Mutating a minibinder against a gamma-glutamylcyclotransferase family protein

Our target is a gamma-glutamylcyclotransferase family protein from Rhizobiaceae.

Target sequence: MLYFAYGSNMDPAQMTERCPDVRFAGLGCLPDHILCFPRRSMKRRCGVSSVQPQANHDTWGVLWELSDQDLAALDKNEGYHPDRDPLANAYNRVTVTINHEGSWVEAETYIASPQQGTHLPNIAYLKHLRDGASHHALPEAYRTFLASLLDDSSS

Starting binder: ESERERLRRLKRKADLLINAFYDYVFDREEELGRELSEEEIDEAAYEFARRALEEEYDRDDITEDDVAELARFLKELFDDLLEAEGSV

In silico complex, binder last:
């Protein structure tokens, strides 16, 4: 099962810890979506990432190959329950079409149930995104974008 | 309204409220500089449920059983969401 990670699960150390059977499957681009922070996590004490539709913006990330067991564990870690009202989940798992090296593949990803207000990630959370992007050599323009997020996020 | 229909309605209400309740608890913990105890969260769920029912139904027939059921559904959802990491 292909999984598209655009947040802190791009970090291979974190991803391997959560999904022991995971295999790297390459880079992916989700077109016409922009990274956003529509909710907070009590566990992280900060805003956490999602993507939302936005013309002429691309979200880059990592494609992972998961076992069924690892996918089920990931669902729990993201607060997705397929039999529950989507409004009550923290994230909802959806199928998206990802550009991988010029070809289109289907992958699972997570979209946050939004909360009202402004939510900001913290430096520790952003470090996972930045380290993951650097490790996998995501496009330089996208790495620059991630580096520019919340220049005063220490507040 | 049957008991089954009543509980389904209250559970749906909890689904609509859980994100606001989650934010409420988050903000309270930030204000206090500590985590709320289980008892404090239970009390907050009851207060949140009562306010939500009184504001949204615009009627006098809200029962304590309705508040208790909504608070219980909110607490169940809340306990589940505490594990959500937002790693994605």

Every structure and binding effect here is computed, and nothing has been measured.

Trial 1. We begin in the binder's first helix with Asn19Phe, replacing a side chain that hydrogen-bonds to target Arg39. The result is a far poorer predicted binder. The ring lies against target Ser113 and Gln115, but that bond is gone, as are salt bridges from binder Asp27 and Glu30. Its bulk may displace the helix.

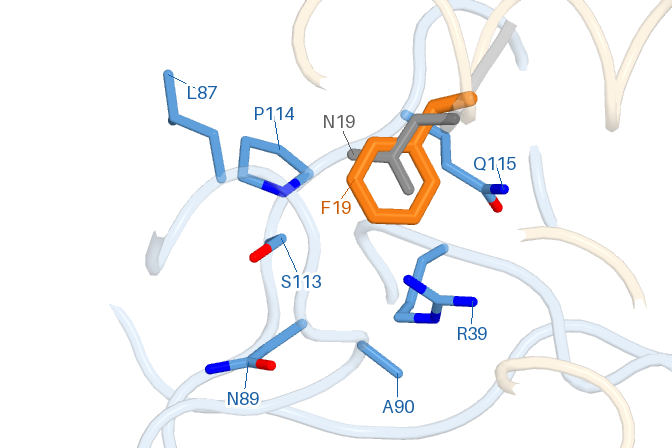
Asn19Phe, with the old side chain gray, the new one orange, and target residues including Arg39, Ser113 and Gln115 blue. These views use one predicted model apiece and draw its polar contacts as dashes; the text goes by what most predictions agree on, which may be fewer bonds.

Trial 2. In the binder's tail loop, Glu85Lys reverses a charge that pairs with target Arg18 and Lys43. Predicted binding is about the same, so the starting design remains the current lead. Lysine rests against target Arg18 and keeps a backbone bond to Asn77, suggesting that the salt bridges are dispensable.

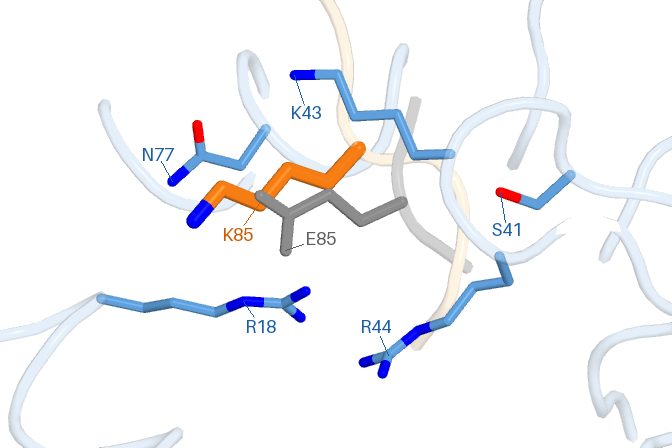
Glu85Lys among target Arg18, Lys43 and Asn77.

Trial 3. Ile18Gln changes a first-helix residue that sits against target Ala88. This variant is predicted to bind more weakly. Glutamine keeps that contact and adds a hydrogen bond to the backbone of target Leu87, which perhaps fails to repay the cost of burying a polar group.

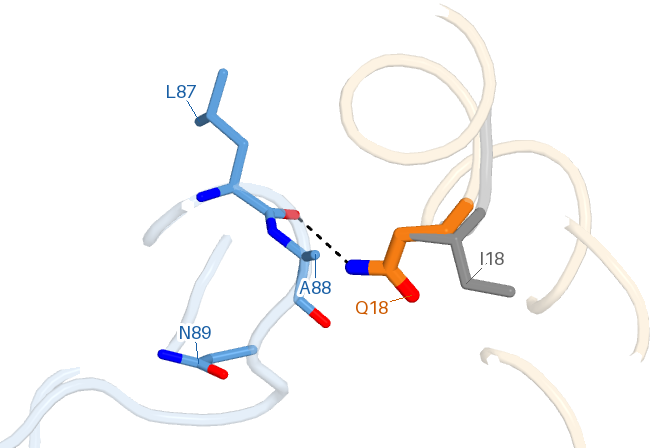
Ile18Gln beside target Leu87, Ala88 and Asn89.

Trial 4. Now take Asp80Asn and Leu82Thr, in the third helix. The aspartate bonds to target His81 and Arg84, while the leucine touches target Met42. The pair is far inferior by the score. The binder can no longer be placed reliably, so we have no new contacts to interpret, and either mutation could be responsible.

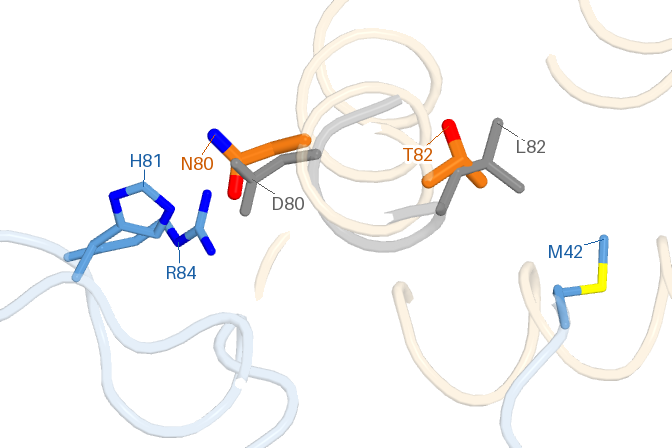
Asp80Asn and Leu82Thr, overlaid on the earlier pose, with target Met42, His81 and Arg84.

Trial 5. Gly86Val adds a side chain where the tail's backbone bonds to target Glu78 and Tyr125. The prediction hardly moves, and we keep glycine. Valine meets target Val48 and Tyr91, and its backbone bonds to Arg44 instead. Gains and losses may simply cancel.

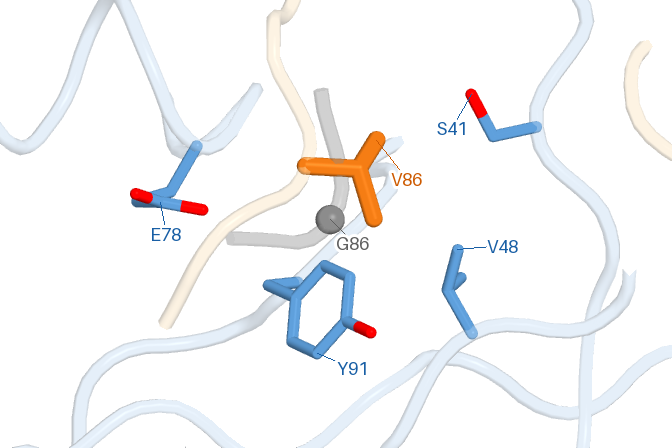
Gly86Val with target Ser41, Val48, Glu78 and Tyr91.

Trial 6. Back in the first helix, Leu16Asn and Asn19Tyr replace a leucine that grazes target Leu87 and the asparagine bonded to target Arg39. Predicted binding is much weaker. Binder Asn16 finds no lasting partner, while tyrosine keeps the Arg39 bond and adds contacts. Yet binder Asp27 and Glu30 lose their salt bridges again, hinting that a ring at 19 shifts the helix, though the other mutation may contribute.

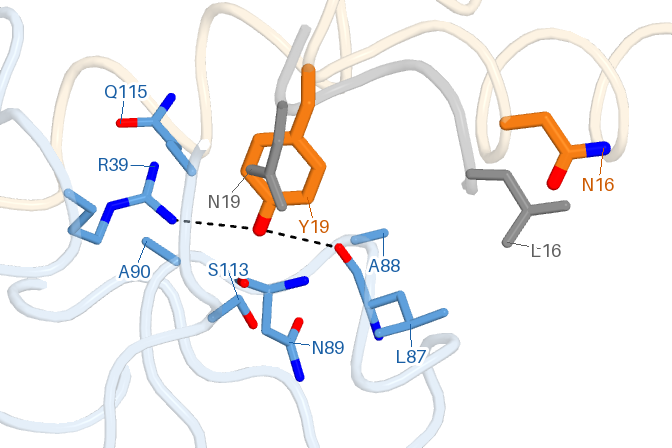
Asn19Tyr and Leu16Asn near target Arg39, Leu87 and Gln115.

Trial 7. Val88Lys alters the binder's last residue, which nestles among target Tyr6, Glu78, Tyr91 and Tyr110, its backbone bonded to Tyr3, Tyr6, Gly7 and Glu78. We get a poorer predicted binder. Lysine leaves that pocket and touches target Lys43, probably because a long, charged side chain fits badly where a compact, nonpolar one sat.

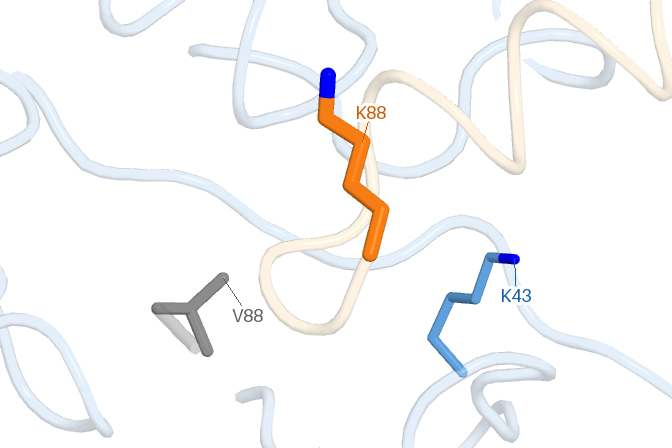
Val88Lys near target Lys43, with the old binder overlaid on the new pose.

Trial 8. Phe26Tyr comes with Ala84Ser. The phenylalanine, in the first helix, lies against target Arg40, Ser41, Met42 and Arg45; the tail alanine's backbone bonds to Ser41. This design is predicted to bind more tightly and becomes the current lead. Tyrosine preserves the packing and adds hydrogen bonds to the backbone of target Arg45 and Cys46, whereas serine only brushes the target. The tyrosine hydroxyl is a plausible cause, but its effect is not isolated.

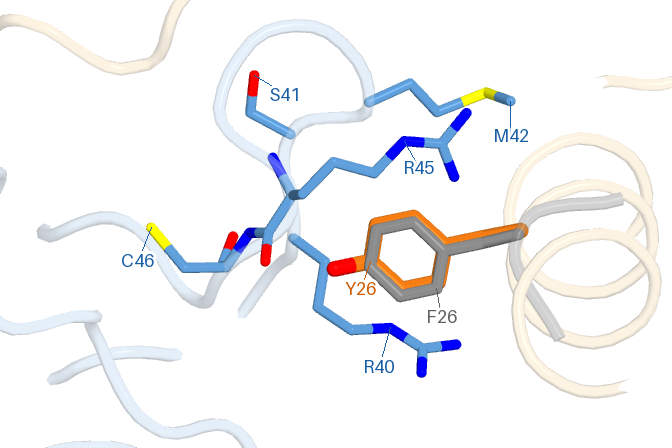
Phe26Tyr against target Arg40, Met42, Arg45 and Cys46.

Trial 9. Next come Leu77Met and Ser87Asn. The third-helix leucine touches target Arg84, and the tail serine's side chain bonds to target Arg18 and Arg44. By the score, the variant is inferior to the current lead. Methionine keeps its contact, while asparagine trades Arg18 for target Ser8, and binder Glu85 loses a backbone bond to target Asn77. The tail may be crowded, though either mutation could matter.

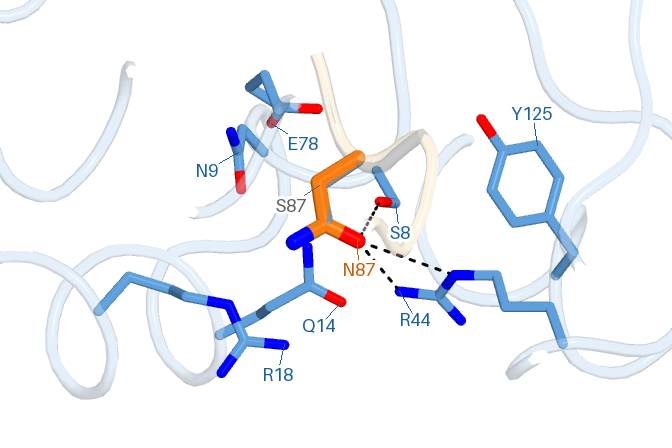
Ser87Asn among target Ser8, Arg18 and Arg44.

Trial 10. Val25Phe enlarges a first-helix contact with target Met42. Predicted binding weakens sharply. The ring still touches Met42, but binder Asp23 loses its salt bridge to target Arg40, and binder Tyr26 lets go of target Arg45. The extra volume seems to pry its neighbours away.

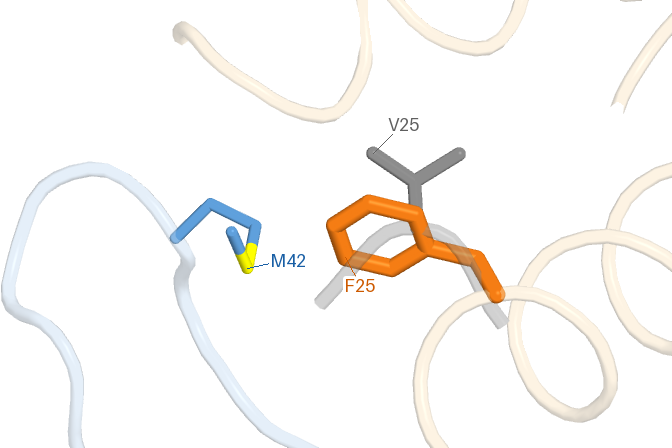
Val25Phe beside target Met42.

Trial 11. Val25Trp and Ser87Tyr replace that same valine on target Met42 and the serine bonded to target Arg18 and Arg44. Together they make a much poorer predicted binder. Tryptophan touches Met42, and the new tyrosine lies against the arginines without serine's bonds to them. Binder Asp23 and Tyr26 again lose contacts, consistent with crowding at 25, although 87 may share the blame.

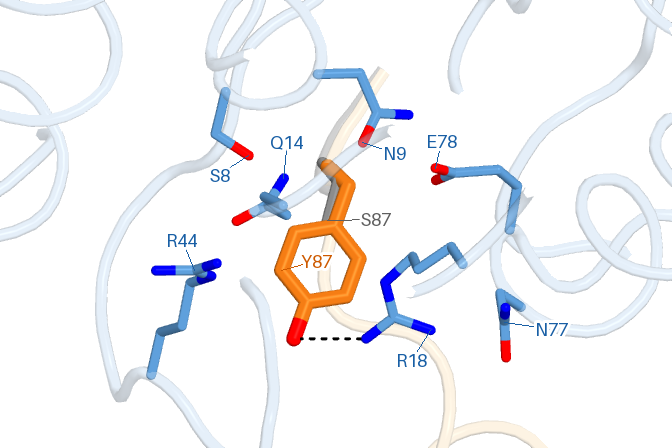
Ser87Tyr with target Ser8, Arg18, Arg44 and Glu78.

Trial 12. In the first helix, Tyr26Phe removes the hydroxyl bonded to the backbone of target Arg45 and Cys46, and Glu29Gln neutralizes a partner of Arg45. The design is predicted to bind more weakly. Phenylalanine retains most of the packing, while glutamine merely skims target Met42. The polar grip around Arg45 probably matters, but we cannot divide the loss between the mutations.

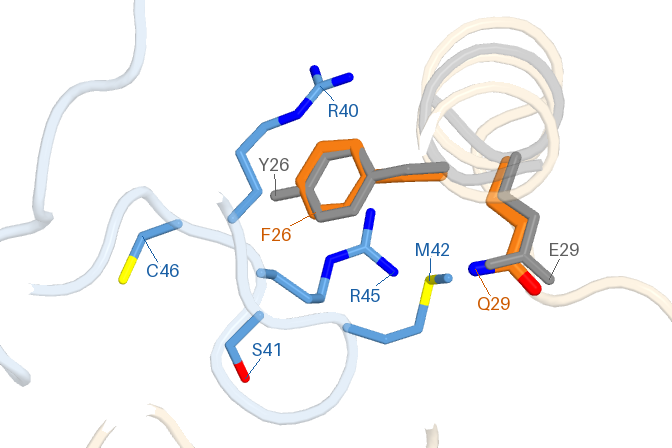
Tyr26Phe and Glu29Gln near target Met42, Arg45 and Cys46.

Trial 13. Asp23Glu lengthens a first-helix acid that contacts target Arg40 and Gln115, and Gly86Phe replaces the tail glycine bonded to target Tyr125. The pair is superior by the score, and both mutations enter the current lead. Glutamate keeps the Arg40 salt bridge and bonds to that residue's backbone. Phenylalanine settles among target Arg39, Ser41, Val48, Glu78, Ala90 and Tyr91. It may fill space that valine could not, though neither mutation is tested alone.

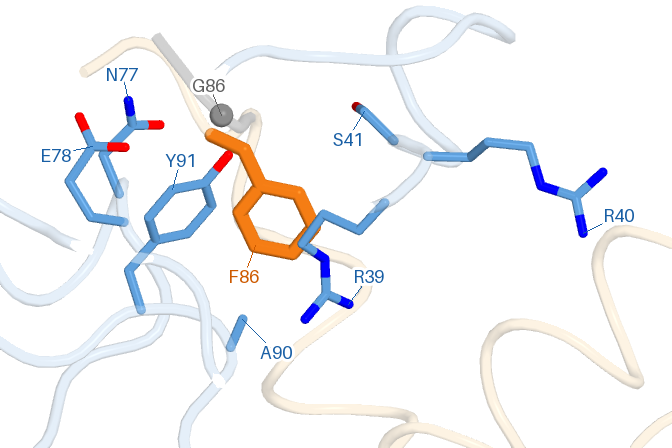
Gly86Phe among target Arg39, Ser41, Glu78, Ala90 and Tyr91.

Trial 14. Glu85Asn removes a tail charge now paired with target Arg18 and Arg44. Predicted binding is essentially unchanged, and glutamate stays. Asparagine preserves the backbone's bonds to target Ser41, Arg44 and Asn77. As with lysine, the backbone appears to count for more than the charge.

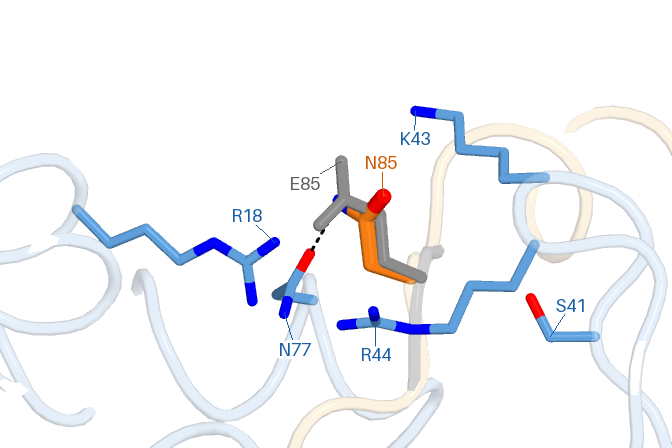
Glu85Asn with target Arg18, Ser41, Arg44 and Asn77.

Trial 15. Ser84Asp changes the tail serine that bonds to the backbone of target Lys76 and Gly79 and touches Asn77. This is a poorer predicted binder. Aspartate keeps only the Asn77 contact, plausibly because a carboxylate cannot donate hydrogen bonds as a hydroxyl does.

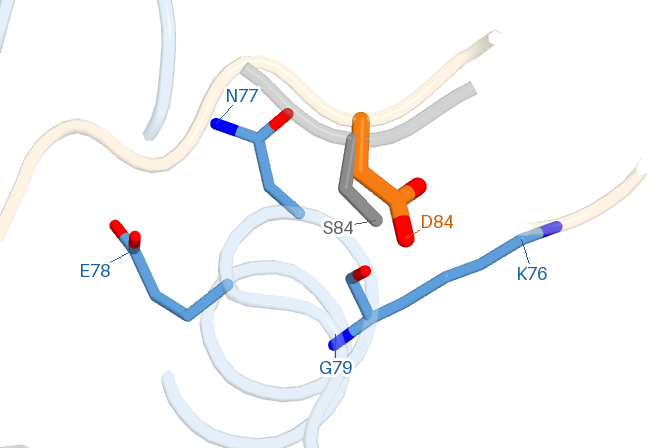
Ser84Asp beside target Lys76, Asn77 and Gly79.

Trial 16. Glu23Leu replaces the first-helix acid paired with target Arg40. The variant is predicted to bind more tightly and takes over as the current lead. Leucine lies against target Arg40, Gln115 and His119. Binder Tyr26 gains a hydrogen bond to Arg40, while binder Asp27 loses its salt bridge to it. Nonpolar packing here is apparently worth more than the charge pairs.

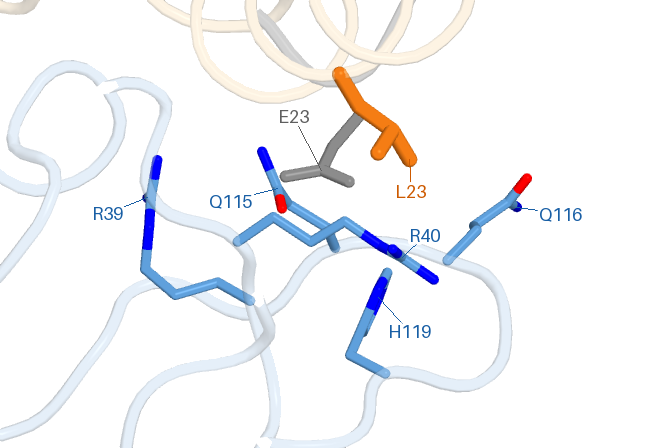
Glu23Leu against target Arg40, Gln115 and His119.

That makes this our best design overall, a far better predicted binder than the start, with a confidently modelled interface. It carries Asp23Leu, Phe26Tyr, Ala84Ser and Gly86Phe.

Final binder: ESERERLRRLKRKADLLINAFYLYVYDREEELGRELSEEEIDEAAYEFARRALEEEYDRDDITEDDVAELARFLKELFDDLLESEFSV

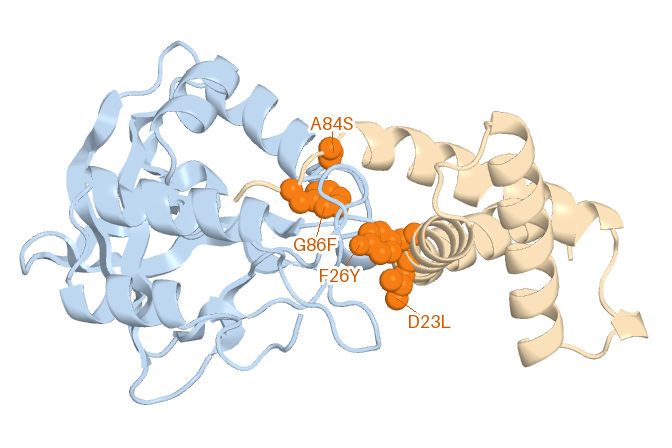
The final complex, with the target pale blue, the binder pale orange, and side chains that differ from the start as orange spheres.

So what does this target want? Along the binder's first helix, the predictions favor nonpolar side chains at 18 and 23, and modest ones at 19 and 25, where every design with a ring fares far worse. They also favor binder Tyr26 together with Glu29, both holding target Arg45. In the third helix, they argue against giving up Asp80 and Leu82 together.

In the binder's tail, the favored design has a small hydrogen-bond donor at 84, an aromatic ring at 86, serine at 87 and a compact nonpolar residue at 88, although the support for Phe86 and Ser87 comes from paired mutations. Position 85 tolerates either charge or none. The predictions discourage an acid at 84, lysine at 88, and bulk that wins local contacts at the expense of its neighbours.